The target is a Trm112 family protein from bacteria.

Target sequence: MGNQAPISEDLLNILRCPVGVHDKTKGDDPGRLRLVNNLWLVCDDSGYKYPIRDGIPVLLPEEGQKWKDVPESELPSVLPPESN

Starting minibinder: SEEKKKIALKYIEKAKENPKELYDGAKELGFSEEVKEELAKMIEEGSSKKEIIAFFIVALAIALYSD

A model of the two together, with the target as the first chain:
């Protein structure tokens, strides 16, 4: 049985936002990530968003900050080219 | 690089059967000594396959996409 999602549910449940994970005001397990449009990992605790490129979540604070001010509904459905 | 992405994805696929493969992947991809040591520790402690793969993926993102 193949998994058509870009990352498994088990992996999604373990990964944490590198910024949101440190926000103790958000409960006892902060930094959880949601998969959006099979392309983005969204952290509701920090507002950071991370693309999945070729099956690899780009879980870097710099990447997440870049998309922080972009509402989840406006995230691109096609990833922009990789930065240098 | 594209070559490093191909190598990494090969090792991730192999890790689904044996997570120890990721240590060899970390060596081939040139991950730091600190990352390789933590990976070896997780393997020795019997961390689950998914936890080891998740750690590797985070380290890989740093190697591939960090400025």
């Amino acid at each position: 049985m193949g998994n058509q999602a870009p990352i498994s549910e088990d992996l999604l449940n373990i990964l944490r936002c590198p910024v949101g994970v440190h926000d103790k005001t958000k409960g006892d397990d902060p930094g959880r990530l949601r998969l959006v449009n099979n392309l983005w990992l969204v952290c509701d605790d920090s507002g950071y968003k991370y693309p999945i490129r070729d099956g690899i979540p780009v879980l870097l604070p710099e990447e997440g900050q870049k998309w922080k001010d972009v509402p989840e509904s406006e995230l691109p459905s096609v990833l922009p080219p990789e930065s240098n | 690089s594209e070559e490093k992405k191909k190598i990494a994805l090969k090792y991730i696929e192999k890790a689904k059967e044996n997570p120890k493969e990721l240590y060899d992947g970390a060596k081939e991809l040139g991950f730091s000594e600190e990352v390789k040591e933590e990976l070896a520790k997780m393997i020795e402690e019997g961390s689950s396959k998914k936890e080891i793969i998740a750690f590797f993926i985070v380290a890989l993102a740093i190697a591939l996409y960090s400025d």

Every structure and binding outcome here is predicted from modelled complexes, not measured.

We begin with K50A+I53V, which is predicted to show stronger binding than the starting design. Both positions lie in the binder's fourth helix. Alanine keeps the contact that lysine had with target I14, and valine reaches I14 where isoleucine had no steady partner. Compact nonpolar groups may suit this spot, though we cannot credit either replacement alone. The pair becomes our best design so far, the incumbent.

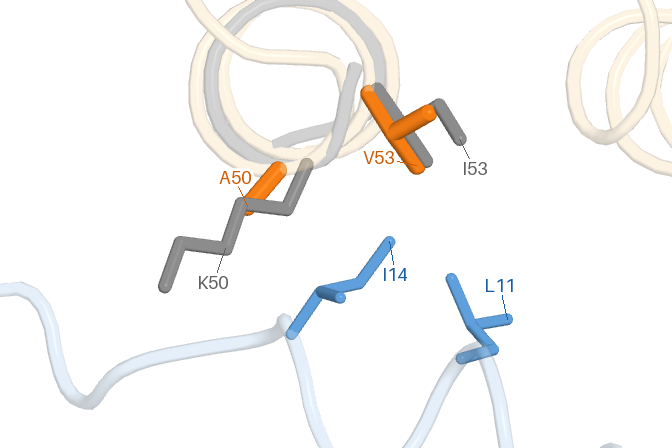
K50A+I53V near target L11 and I14, with the old binder laid onto the new pose, old side chains gray, new ones orange and target residues blue. Dashes in these pictures mark polar contacts in a single prediction; the text counts only contacts that most of the models share.

In trial 2, A50L is predicted to be an affinity-neutral change. Leucine still meets target I14 and adds D10, but binder V53 loses I14 as other contacts rearrange. The gains and losses may cancel, and we keep alanine.

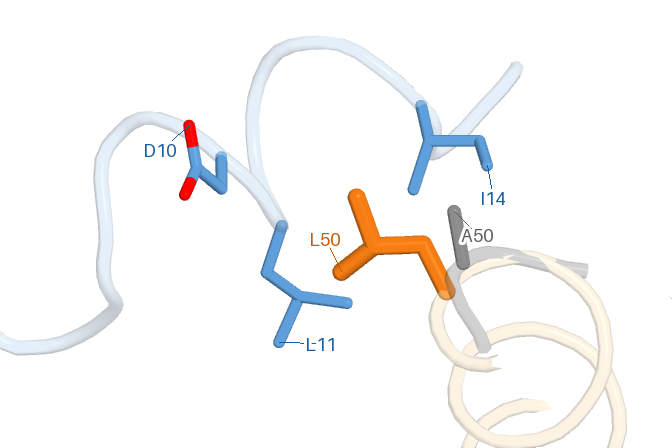
A50L, overlaid on the new pose, beside target D10, L11 and I14.

Next, E2R in the first helix: predicted to be a better binder than the incumbent. Glutamate sat close to target D54, placing negative charges together. Arginine finds no steady partner, so the benefit plausibly comes from relieving that repulsion, although contacts also shift elsewhere. We carry R2 forward.

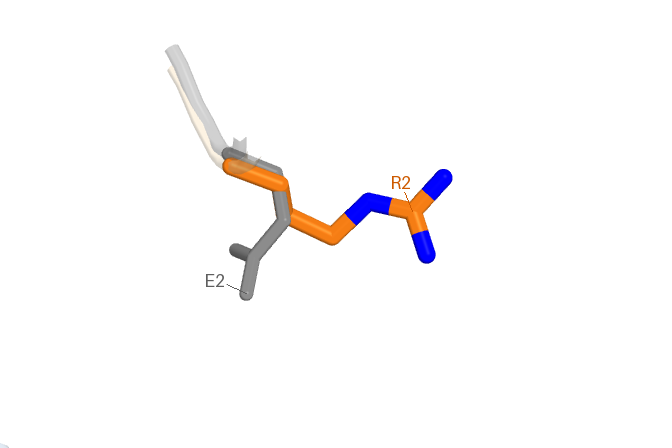
E2R, overlaid on the new pose, with no target residue near enough to draw.

In trial 4, L9A performs worse than the incumbent in the model. This first-helix leucine rests against target D54 and I56, whereas alanine holds neither. A methyl group is probably too short to cover that surface, and leucine stays.

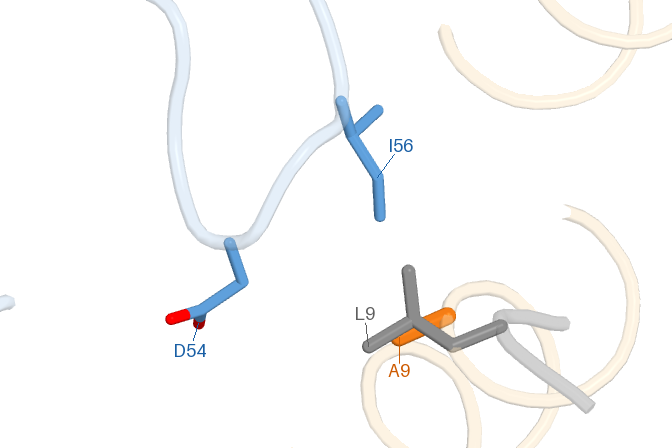
L9A with target D54 and I56.

The bottom line on A61W, in the fourth helix: poorer predicted binding. Alanine only grazes the target loop from P57 to L60. Tryptophan engages target R53, I56, P57, V58 and L60, and hydrogen-bonds to the P57 backbone. But the pose shifts, and binder L9, A50 and E51 lose contacts. The ring seems to fit only at the expense of the wider interface, so we keep A61.

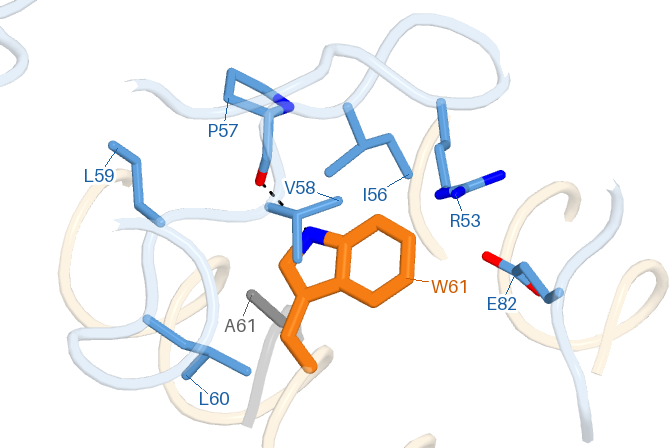
A61W among target R53, I56 through L60, and E82.

Our model suggests that L60V, one position earlier, enhances recognition of the target. Both side chains lie against target I56, so the contacts do not explain the gain. Valine joins the incumbent.

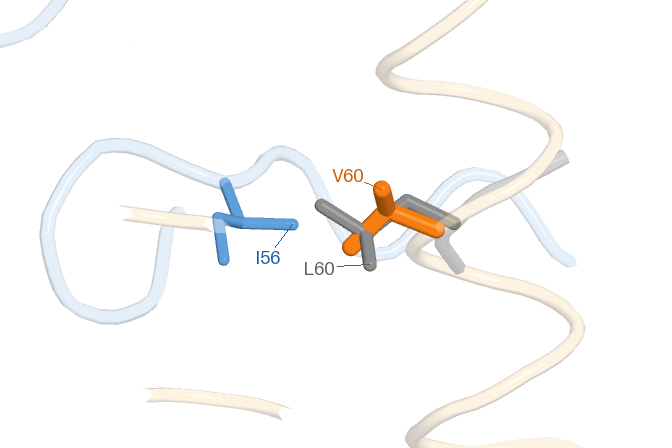
L60V beside target I56.

In trial 7, the A54N variant is expected to show stronger binding than the incumbent. This fourth-helix alanine merely brushed target L11, I14 and L15. Asparagine settles against target L15 and hydrogen-bonds to the backbone of I14 and R16. Its amide can both donate and accept hydrogen bonds, which probably suits this exposed main chain. We adopt N54.

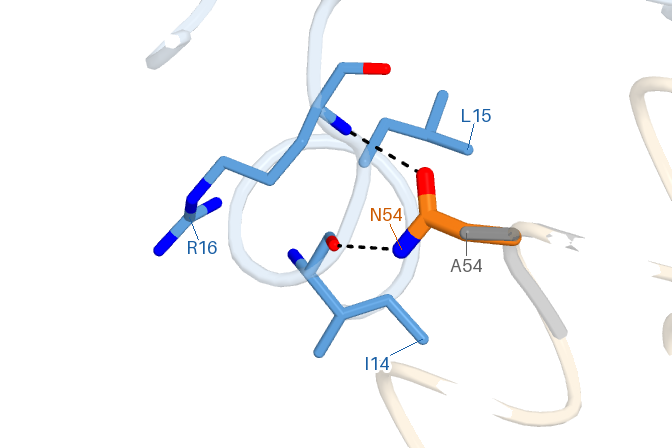
A54N, overlaid on the new pose, with target I14, L15 and R16.

Back in the first helix, A8W is predicted to reduce affinity sharply. Alanine scarcely reaches target I56, while tryptophan spreads over G55, I56 and P57. Meanwhile binder L9 loses its hold on G55 and I56, suggesting that the ring displaces a useful neighbour. Alanine stays.

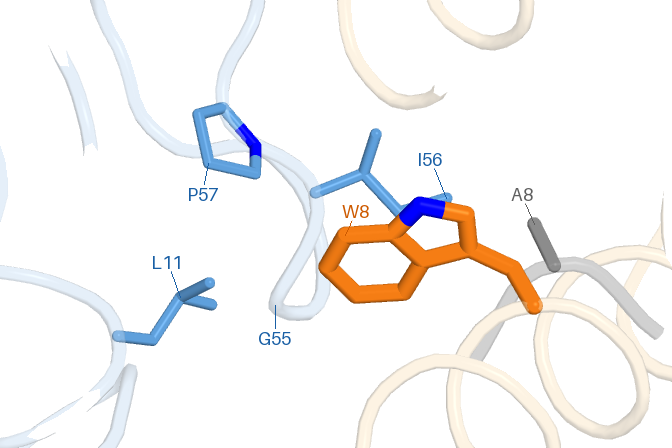
A8W with target L11, G55, I56 and P57.

Trial 9, K36I+V53I: predicted to be on par with the incumbent. Position 36, in the third helix, has no steady target contact with either side chain. At position 53, isoleucine meets target I14 as valine does, although binder A50 loses that contact. Little changes at the interface, and neither replacement is kept.

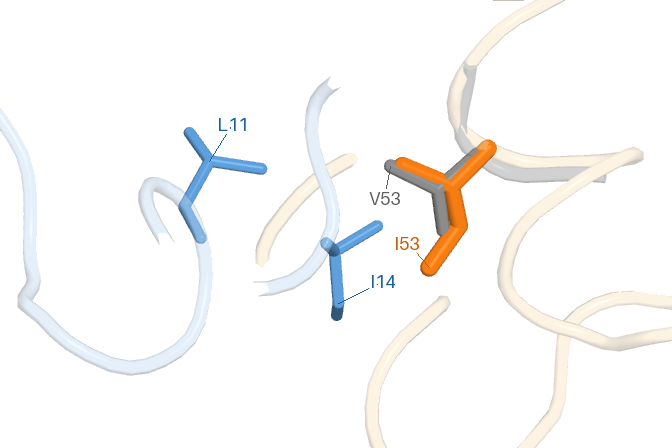
V53I near target L11 and I14.

In trial 10, N54E performs far worse than the incumbent in the model. The hydrogen bonds to the backbone of target I14 and R16 disappear, leaving glutamate only skimming L15 and R16. Binder I57 also loses target L15. A charged carboxylate cannot donate a hydrogen bond to a backbone carbonyl, which may explain why it stands in so poorly for an amide. We retain asparagine.

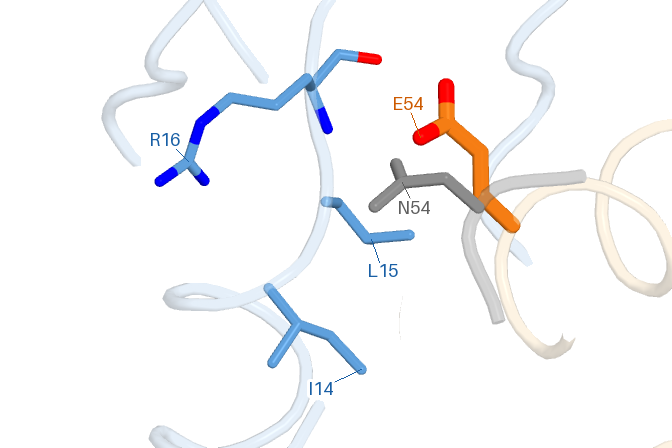
N54E with target I14, L15 and R16.

The bottom line on L64G: much poorer predicted binding. Here leucine touches target I56 only lightly, and glycine has no steady contact. The losses spread, as binder K5 loses its salt bridge to target E82, Y65 leaves E82, and N54 loses its bond to the I14 backbone. Glycine may loosen the fourth helix and unsettle the surrounding interface. L64 remains.

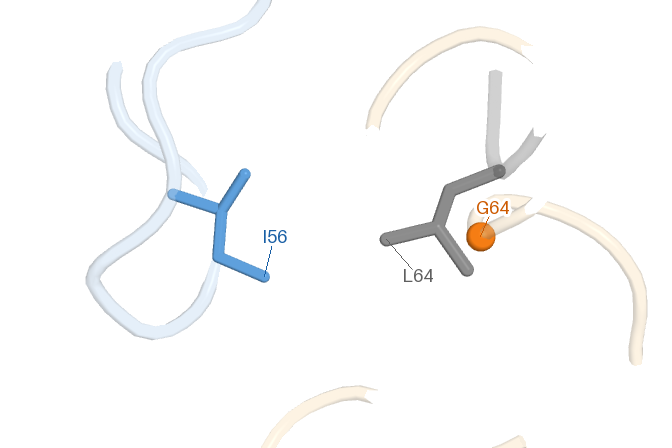
L64G beside target I56.

Our model suggests that L9F+D67N greatly hinders recognition of the target. Phenylalanine keeps leucine's contact with target G55 but gives up I56. At the binder's tail, aspartate had no steady partner, and asparagine just grazes target N84. A poorly fitting ring is a plausible cause, but this trial cannot separate the replacements. Both are dropped.

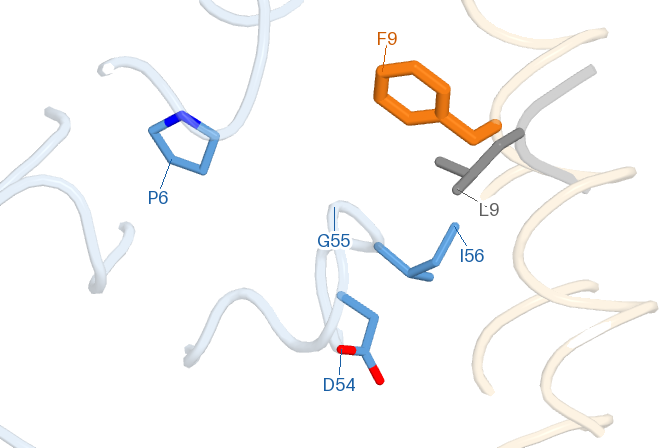
L9F among target P6, D54, G55 and I56.

In trial 13, the I12R variant is expected to show far weaker binding than the incumbent. This first-helix isoleucine lies against target L11. With arginine, the binder cannot be placed reliably, so we have no new contacts to interpret. A long, charged side chain may be unwelcome on this hydrophobic patch, and we keep I12.

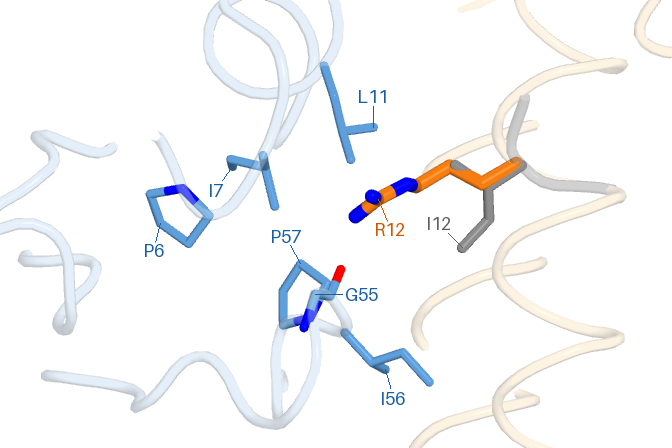
I12R, laid onto the earlier design's pose, near target P6, I7, L11, G55, I56 and P57.

In trial 14, K16L+V60L is predicted to be an affinity-enhancing change. In the first helix, position 16 trades a hydrogen bond to target S8 for packing against D10 and L11. Position 60 returns to leucine and still meets target I56. Since valine was favored there earlier, the added nonpolar coverage from L16 is the likelier cause, though it is never tested alone. Both replacements go forward.

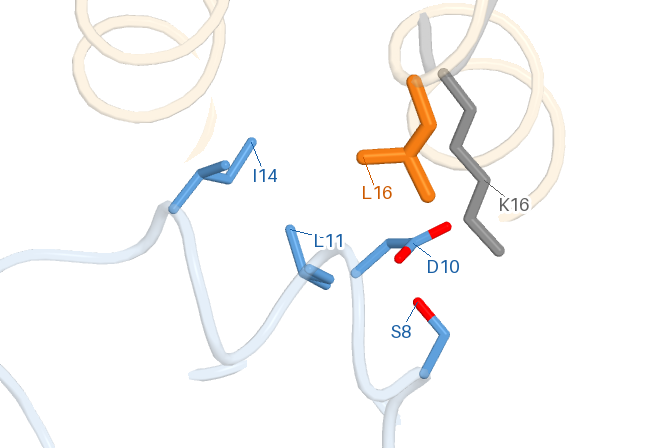
K16L with target S8, D10, L11 and I14.

Now V58I in the binder's fourth helix: expected to be on par with the incumbent. Either side chain makes only glancing contact with target P18, L59 and L60. The extra carbon appears to add no useful packing, so valine stays.

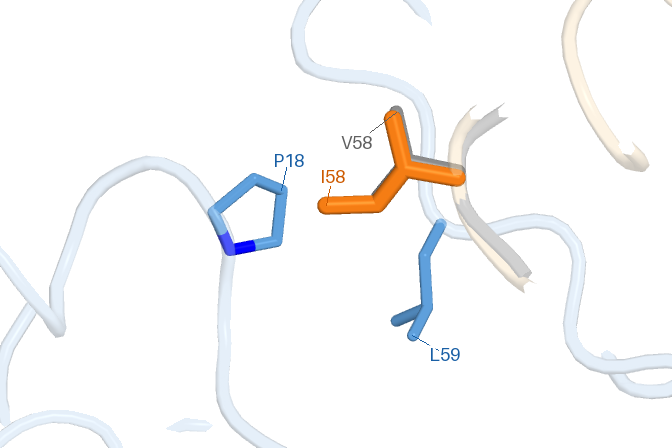
V58I near target P18 and L59.

In trial 16, E3R+L9K performs about as well as the incumbent in the model. Position 3, in the first helix, has no steady target contact before or after. Lysine at position 9 keeps target G55 and loses I56, but hydrogen-bonds to the D54 backbone. That bond may offer compensation that alanine and phenylalanine lacked, although E3R could also contribute. We keep neither replacement.

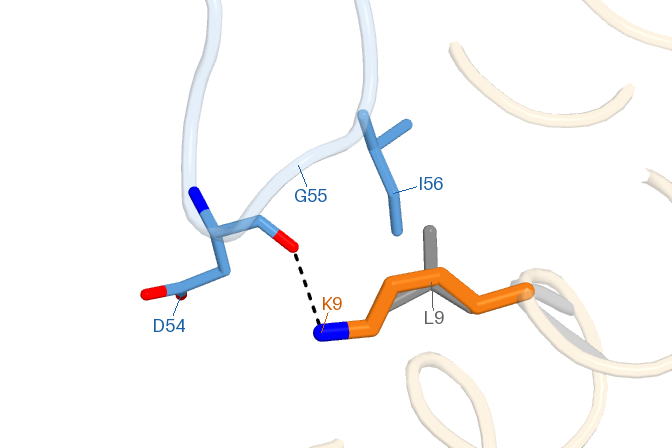
L9K with target D54, G55 and I56.

The best design overall is therefore the incumbent from trial 14, which carries E2R+K16L+K50A+I53V+A54N. It is predicted to bind far better than the starting design, and its interface is modelled with confidence.

Final sequence: SREKKKIALKYIEKALENPKELYDGAKELGFSEEVKEELAKMIEEGSSKAEIVNFFIVALAIALYSD

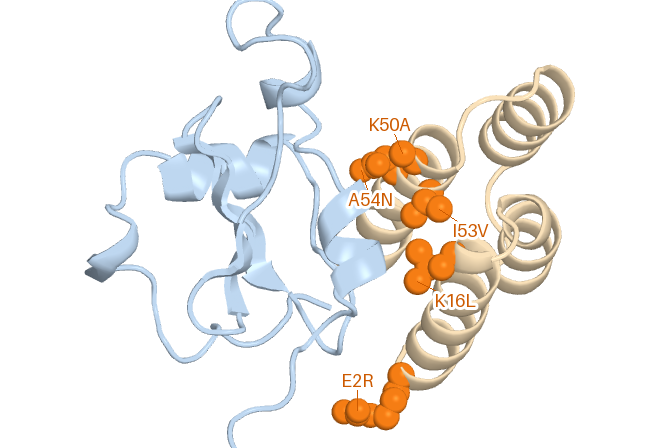
The whole final complex, with the target pale blue, the binder pale orange and side chains that differ from the start as orange spheres.

So what does this target want? The predictions favor a largely aliphatic face built from the binder's first and fourth helices. Binder I12, L16 and I57 cover target L11, and binder V53 meets target I14. Binder L9, L60 and L64 gather around target I56, with valine also suitable at position 60. Binder A61 and I62 meet target L60, while the ring of binder Y65 lies against target R53, V58 and E82.

Among polar groups, the predictions favor a neutral amide at binder position 54, bonding to the backbone of target I14 and R16. The model also pairs the positive charge of binder K5 with target D54 and E82.

The predictions argue against acidic side chains at binder positions 2 and 54, arginine at 12, and trimming L9 to alanine or L64 to glycine. Phenylalanine at 9 is suspect too. At binder positions 8 and 61 they favor staying small, since tryptophan makes contacts of its own but costs others around it.